Client: My target is a DUF5648 domain-containing protein from an unclassified Symploca. Its sequence is: MAQLPVIVPIYQYHAEDPWRYQYSTSPDIGSGWTRDGIGFFAFGKDELGVVPIYGYHATDPWRYQYSTNPNIGSGWNNDGIAFYALPNPASYTIPVYGYHAKDPWRYQYSTDPNIGVGWNNDGIAFHVFAAIPG

My starting design is an 85-residue minibinder: KITARDLKRELRELLKKVKDESKEEVSKMLSLNLNAFIDYMKENGDVDSSSSLSSSDNSDVVFTSDKMVSDFLKLMQEQASKYFQ

Here is the predicted structure of the unmutated complex.
Amino acid sequence: MAQLPVIVPIYQYHAEDPWRYQYSTSPDIGSGWTRDGIGFFAFGKDELGVVPIYGYHATDPWRYQYSTNPNIGSGWNNDGIAFYALPNPASYTIPVYGYHAKDPWRYQYSTDPNIGVGWNNDGIAFHVFAAIPG
Amino acid sequence: KITARDLKRELRELLKKVKDESKEEVSKMLSLNLNAFIDYMKENGDVDSSSSLSSSDNSDVVFTSDKMVSDFLKLMQEQASKYFQ
Repeated sequence: MAQLPVIVPIYQYHAEDPWRYQYSTSPDIGSGWTRDGIGFFAFGKDELGVVPIYGYHATDPWRYQYSTNPNIGSGWNNDGIAFYALPNPASYTIPVYGYHAKDPWRYQYSTDPNIGVGWNNDGIAFHVFAAIPG
Repeated sequence: KITARDLKRELRELLKKVKDESKEEVSKMLSLNLNAFIDYMKENGDVDSSSSLSSSDNSDVVFTSDKMVSDFLKLMQEQASKYFQ
């Protein structure tokens, strides 16, 4: 297989009881999950210039985080690599911000620097290619 | 010779096969991939050097590897086909 970069959609999903979000290259992650659409575009496999983004879950409440860090601390179970993204800013990239909200505690990721009331911006989680207008 | 303009046309043909409700999203995906491919080929030296100096819209960039172009198009068809009608 060629070493060409292949940019793919990363879908956002939510589930209820408790309200929580997942992000995946898969267009279907099973019963109980509602696909919200494409959150952003990133990479589905290890290529030159990308880094793994690890998925984590915690319980009580059940919730998910995504990080370049292979160990985000106690209470978090490493679910393996969810997708790949860019580690550093460049002229052709945009940041993906991490957000959290409470009651229940939950996390979202978005290129939008403001996703609205109730969401706290935790800063830049990783970078992706900028969408080109037109 | 195969140019970036030729690739844009091929991707538009793929987009015609995509379900109407997915066309906008797939168009964004294909555009991102084309731009990444052009940058990759420029960095690899797999473009005609006289055409690589064009900074406008890259449409005149001439690729010097038929295999890489063929591989790129196969990958784009594979991704787009997930959204065909």

How does it sit on the target?

Consultant: Every structure and verdict here comes from prediction, not from measured binding. On the binder's second helix, E25 meets target I38, K28 meets target F41, M29 covers target V8, P9 and F41, and L32 lies against target I7 and F41. Binder N33 hydrogen-bonds to the backbone of target I7, while binder N35 and A36 reach target I132 and F129, respectively.

Binder F37 and Y40, with M68, L75 and Q79 from the third helix, gather around the target's L4 to V6 stretch. Binder Y83 hydrogen-bonds to target Y11.

Client: How would F72L change the interaction with the target?

Consultant: It is predicted to weaken it. Binder F72, on the third helix, only grazes target L4, yet with leucine the binder has no reliable placement. So slight a contact doesn't explain the loss; the ring may support the binder's own fold.

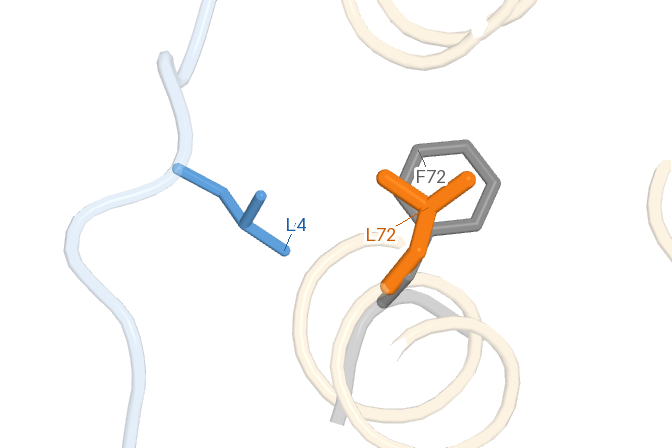
F72L beside target L4, with the old side chain in gray, the new one in orange and the target in blue. Dashes in these pictures mark polar contacts in a single prediction; only those that persist from model to model count as bonds in the text.

Client: My colleague thinks M29F+N33Y binds more poorly than the template, our best design so far. Is that true?

Consultant: Yes, far more poorly in the prediction. Two bulky rings replace the flexible methionine over target V8, P9 and F41 and the amide bonded to target I7, and no convincing complex forms. Crowding is plausible, but neither change can be singled out.

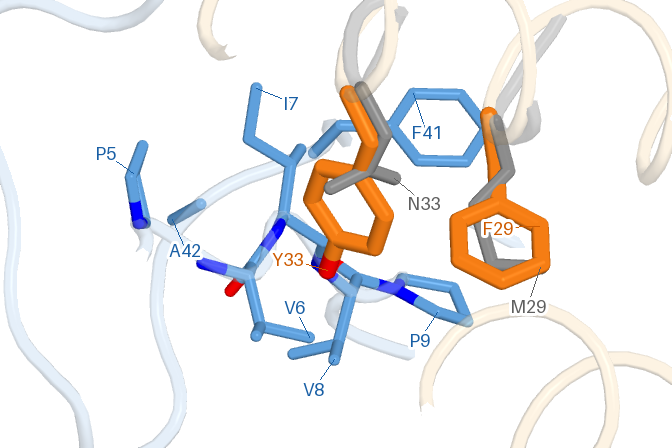
M29F+N33Y laid onto the template's pose, near target I7, V8, P9 and F41.

Client: Is binding preserved in the L32S variant?

Consultant: No, predicted binding is greatly reduced. Binder L32 offers a nonpolar surface to target I7 and F41. Small, polar serine probably cannot cover them, and the docking becomes uncertain.

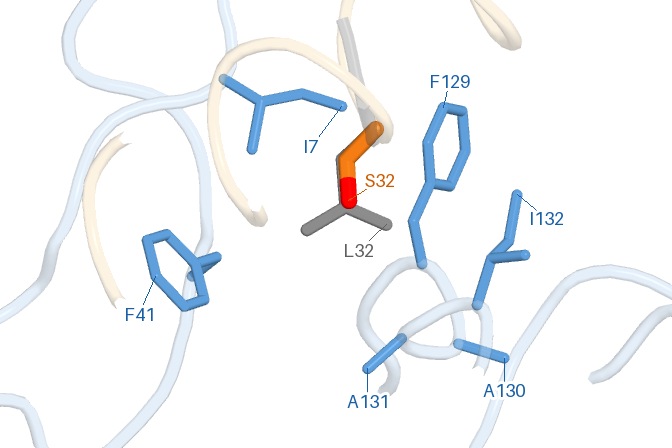
L32S laid onto the template's pose, with target I7, F41 and F129 to I132.

Client: Verdict on L75F?

Consultant: Strongly detrimental, as modelled. Binder L75 rests against target L4 and V6, whereas the variant finds no dependable position. Phenylalanine is also hydrophobic, so its broad, rigid shape is the likelier problem.

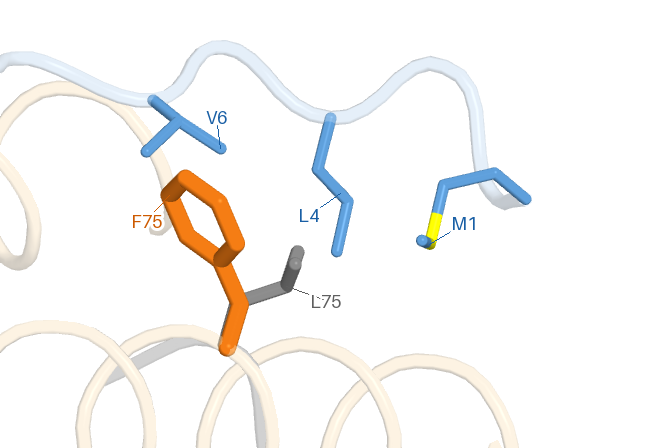
L75F laid onto the template's pose, beside target M1, L4 and V6.

Client: Should N33I go into the affinity-maturation round?

Consultant: No; it is expected to undermine binding badly. Isoleucine's side chain cannot make the hydrogen bond from binder N33 to the backbone of target I7. The variant has no clear binding mode, suggesting that this bond helps align the helix.

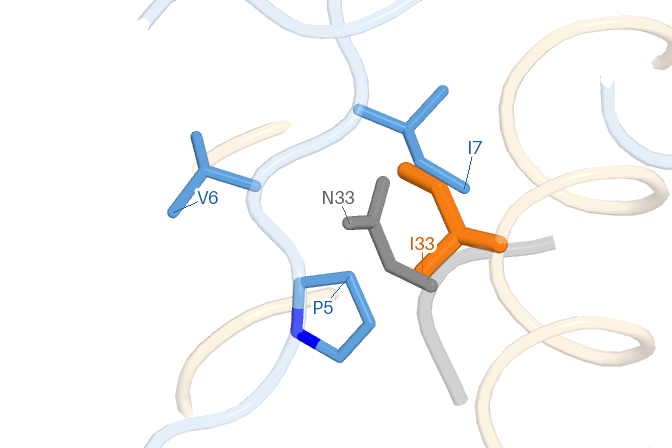
N33I next to target P5, V6 and I7.

Client: Any binding benefit from E25I+N33I?

Consultant: None. It's a large predicted liability, with no trustworthy arrangement of the chains. Isoleucine at binder position 25 could in principle suit target I38, but it doesn't rescue N33I. Its own effect remains unknown.

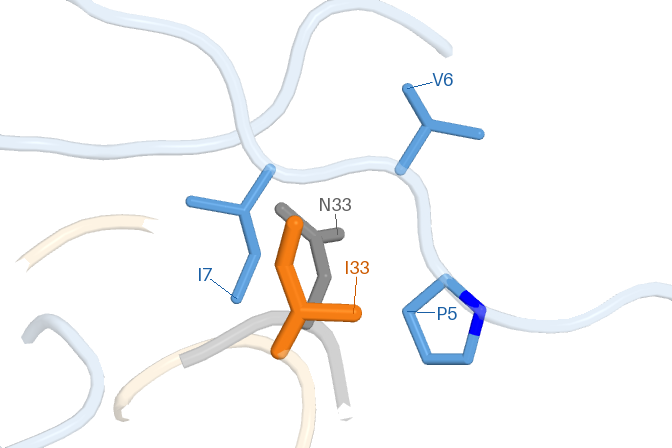
The N33I change of E25I+N33I, with target P5, V6 and I7.

Client: How would L32D change the interaction?

Consultant: It would weaken it sharply, by prediction, leaving the binder's position unresolved. Aspartate puts a charge where leucine meets target I7 and F41, and shedding water there is probably costly.

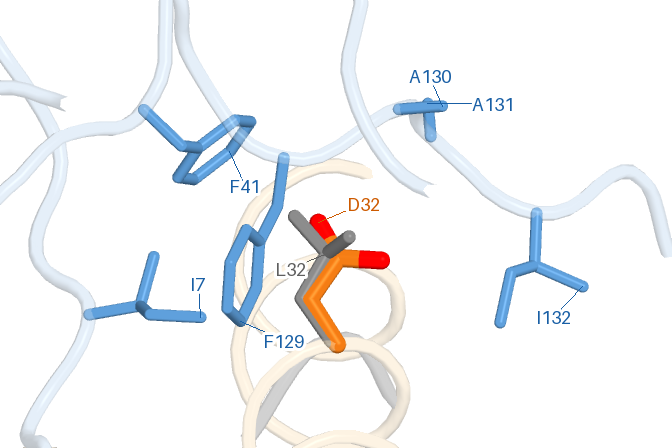
L32D laid onto the template's pose, near target I7, F41 and F129 to I132.

Client: Is my colleague right that L32A binds more poorly than the template?

Consultant: Yes, computed binding is much poorer, and no settled complex emerges. Alanine is nonpolar but short, so the binder seems to need leaucine's reach toward target I7 and F41 as well as its hydrophobicity.

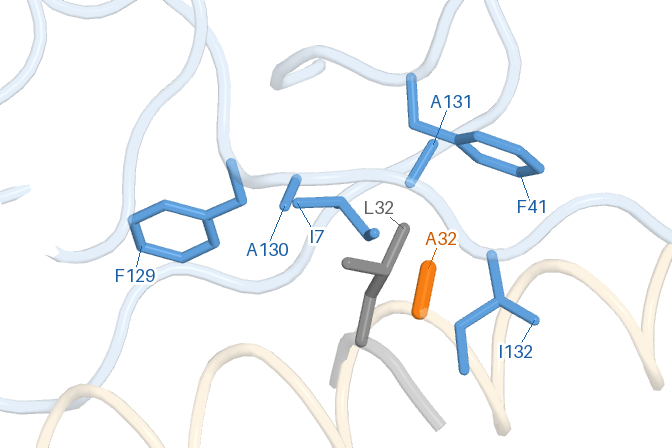
L32A with target I7, F41 and F129 to I132.

Client: Is binding preserved in L32Y+F72Y?

Consultant: No, it is predicted to fall steeply. The variant puts a large ring where binder L32 meets target I7 and F41, adds a hydroxyl near target L4, and cannot be placed reliably. Either change could be responsible.

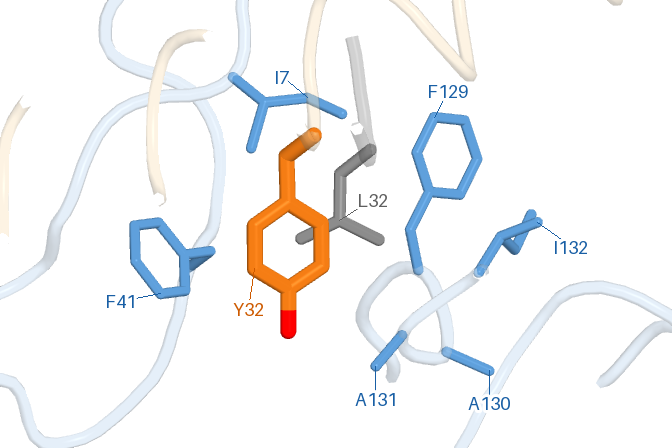
The L32Y change of L32Y+F72Y, with target I7, F41 and F129 to I132.

Client: Verdict on K28Q?

Consultant: Beneficial, in the prediction, so this variant becomes the template. Both lysine and glutamine lie against target F41 from the second helix. The contacts don't explain the gain, though a neutral amide may sit more easily than a charge beside that ring.

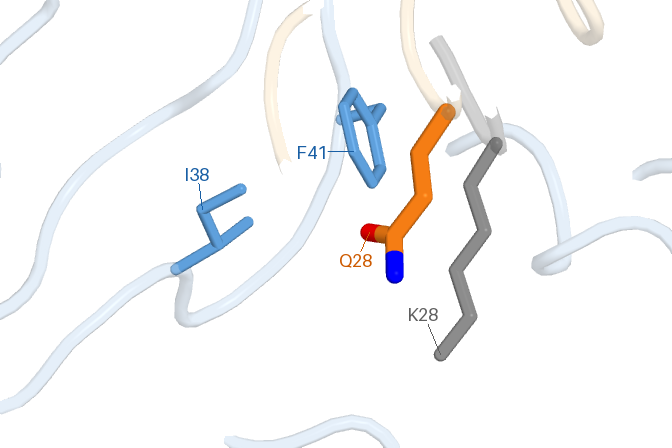
K28Q beside target I38 and F41.

Client: Should E25D go into the affinity-maturation round?

Consultant: Yes; it is predicted to boost binding, and it joins K28Q in the template. Before the change, binder E25 touches target Y11 and I38 and hydrogen-bonds to Y11. Aspartate keeps only the I38 contact. However, binder Q28 now meets target I132 and bonds to its backbone, and binder L32 reaches target F129. The shorter side chain may let the helix settle differently.

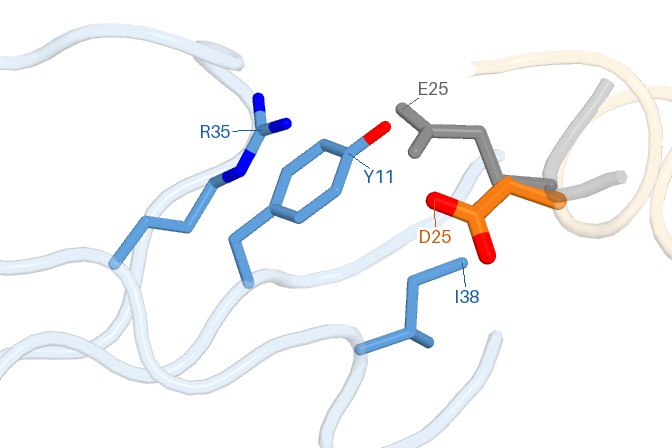
E25D among target Y11, R35 and I38.

Client: Any binding benefit from S22F?

Consultant: Yes, a predicted benefit, and it is carried forward. Binder S22, on the second helix, has no lasting target contact, whereas phenylalanine lies against target Y11, P27 and R35. Tyrosine, proline and arginine all offer surfaces that suit an aromatic ring, so the gain probably comes from extending the interface. Binder E21 also gains a salt bridge to target R35, and binder D25 and Y83 close against target Y11, while binder L32 loses target F129.

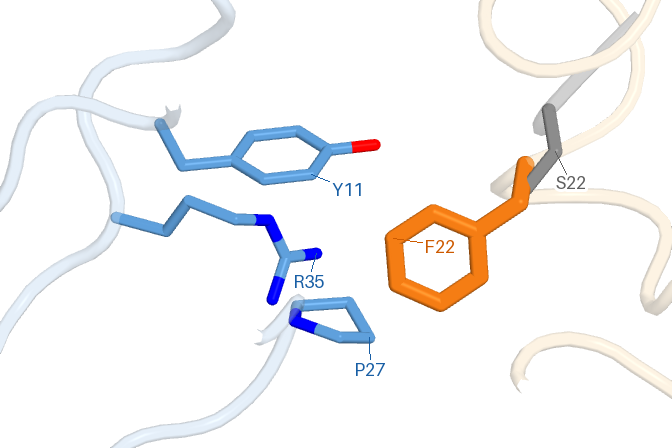
S22F with target Y11, P27 and R35.

Client: How would D39L+M68K change the interaction?

Consultant: It would strengthen it, as modelled, and both changes enter the template. On the second helix, D39 has no stable target partner, while leucine finds the ring of target Y92. Binder N35 also gains contacts with target I132 and G134, including a hydrogen bond to the I132 backbone. On the third helix, lysine gives up methionine's contact with target L4, which binder L75 loses too. The gains may outweigh those losses, but neither change is tested alone.

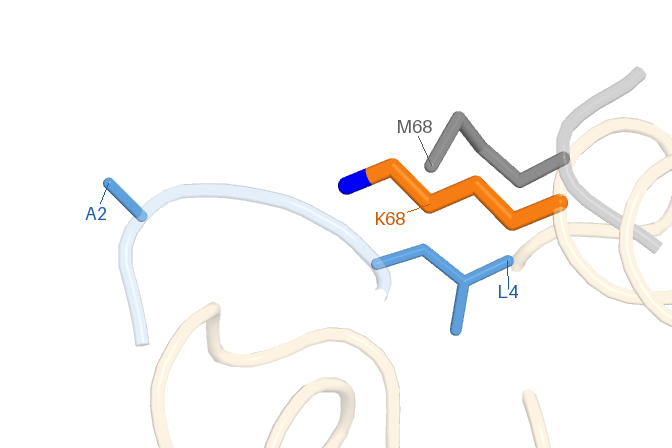
The M68K change of D39L+M68K, near target A2 and L4.

Client: My colleague expects L32E to bind more poorly than this template. Do you agree?

Consultant: Yes, predicted binding is far weaker. Glutamate still touches target I7 but trades target F41 for A131. Binder N35 loses target G134 and binder L39 loses target Y92, and a new salt bridge from binder E78 to target K45 doesn't compensate. A charge at this nonpolar patch seems to unsettle its neighbors.

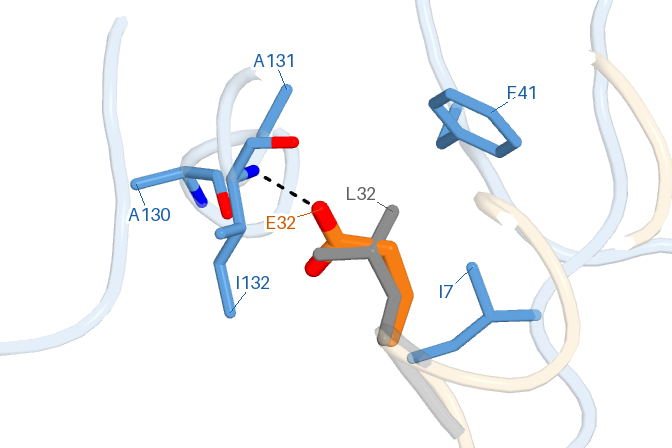
L32E with target I7, F41 and A130 to I132.

Client: Is binding preserved in L32E+N35D?

Consultant: No, it's reduced in the prediction. Binder E32 keeps target I7 but loses F41. Binder D35 only brushes target I132, without asparagine's backbone bond or its contact with target G134, and binder F22 loses target Y11. The drop is smaller than for L32E alone, which the contacts don't explain.

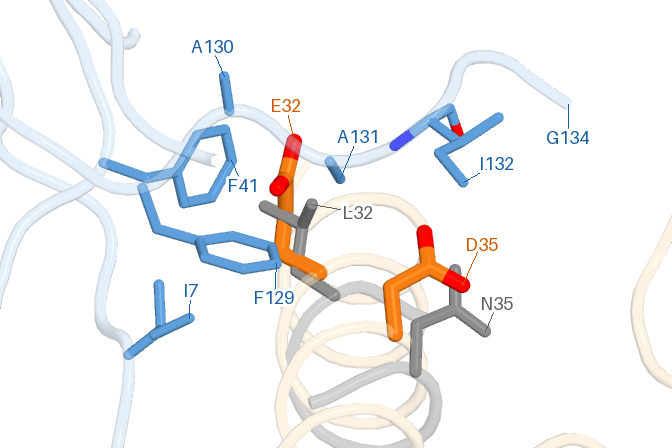
L32E+N35D near target I7, F41, I132 and G134.

Client: Verdict on D25E+Q79N?

Consultant: Strongly detrimental, by prediction. In the current template, binder D25 hydrogen-bonds to target Y11 and lies against both Y11 and I38. Glutamate keeps the bond and I38 but loses the close fit to Y11. Binder Q79 rests on target V6 and V8, which the shorter asparagine scarcely reaches. Binder E21 also loses its salt bridge to target R35, and binder F22 loses target Y11. Side-chain length probably matters, though the blame can't be divided.

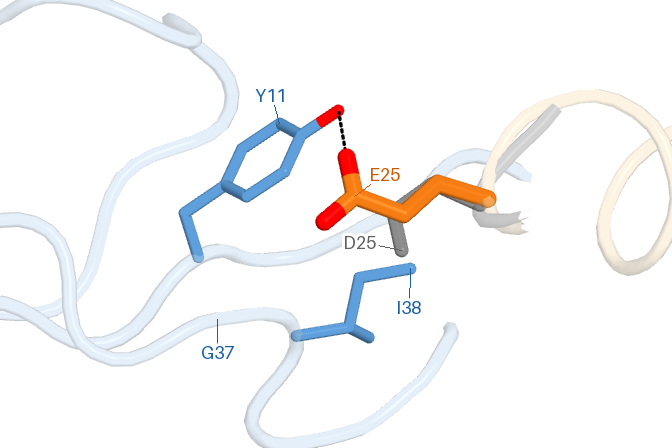
The D25E change of D25E+Q79N, with target Y11, G37 and I38.

Client: Should L75R go into the affinity-maturation round?

Consultant: Optional; predicted binding is about the same, so the template keeps L75. Arginine retains the contact with target V6 and adds hydrogen bonds to target Q3 and the L4 backbone, plus a salt bridge to target E47. Binder M76 also meets target V6. The cost of taking these polar groups out of water may cancel their benefit. Flexibility may be why arginine is tolerated and phenylalanine is not, although their templates differ.

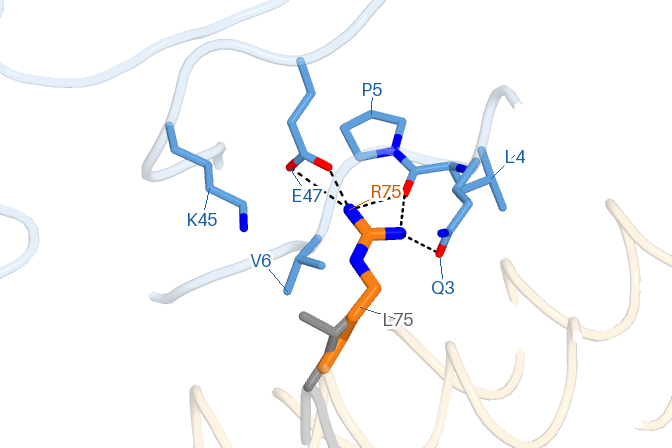
L75R among target Q3, L4, V6 and E47.

Client: Which design comes out best overall?

Consultant: The one carrying S22F+E25D+K28Q+D39L+M68K. It is predicted to bind far better than the starting design, with a confidently modelled interface. Its sequence is: KITARDLKRELRELLKKVKDEFKEDVSQMLSLNLNAFILYMKENGDVDSSSSLSSSDNSDVVFTSDKKVSDFLKLMQEQASKYFQ

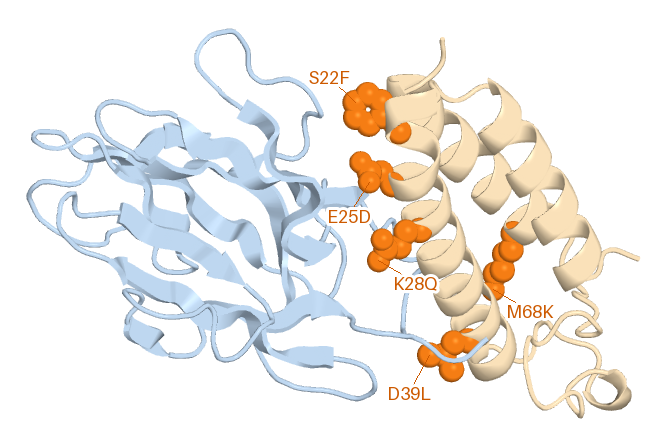
The whole final complex, with the target in pale blue, the binder in pale orange and side chains that differ from the start as orange spheres.

Client: So what does this target want from a binder?

Consultant: The predictions favor a helix with a closely fitted nonpolar center: binder L32 against target I7 and F41, beside binder M29 on target V8 and P9. They favor asparagine at binder position 33, bonding to the backbone of target I7, and the best design has binder N35 doing likewise at target I132.

Around that center, they favor an aromatic ring at binder position 22 for target Y11, P27 and R35, a short acid at 25 near target Y11 and I38, and a neutral amide at 28 beside target F41. Binder E21 pairs with target R35. Leucine at binder position 39, on target Y92, is favored together with K68. On the third helix, L75 or a flexible arginine covers target V6, Q79 reaches target V6 and V8, and Y83 meets target Y11 and P27.

The predictions argue against small or acidic residues at binder position 32, isoleucine at 33, leucine at 72 and phenylalanine at 75. Aromatic rings at 29, 32 and 33 and a shorter amide at 79 also look unfavorable, though that evidence comes only from paired changes.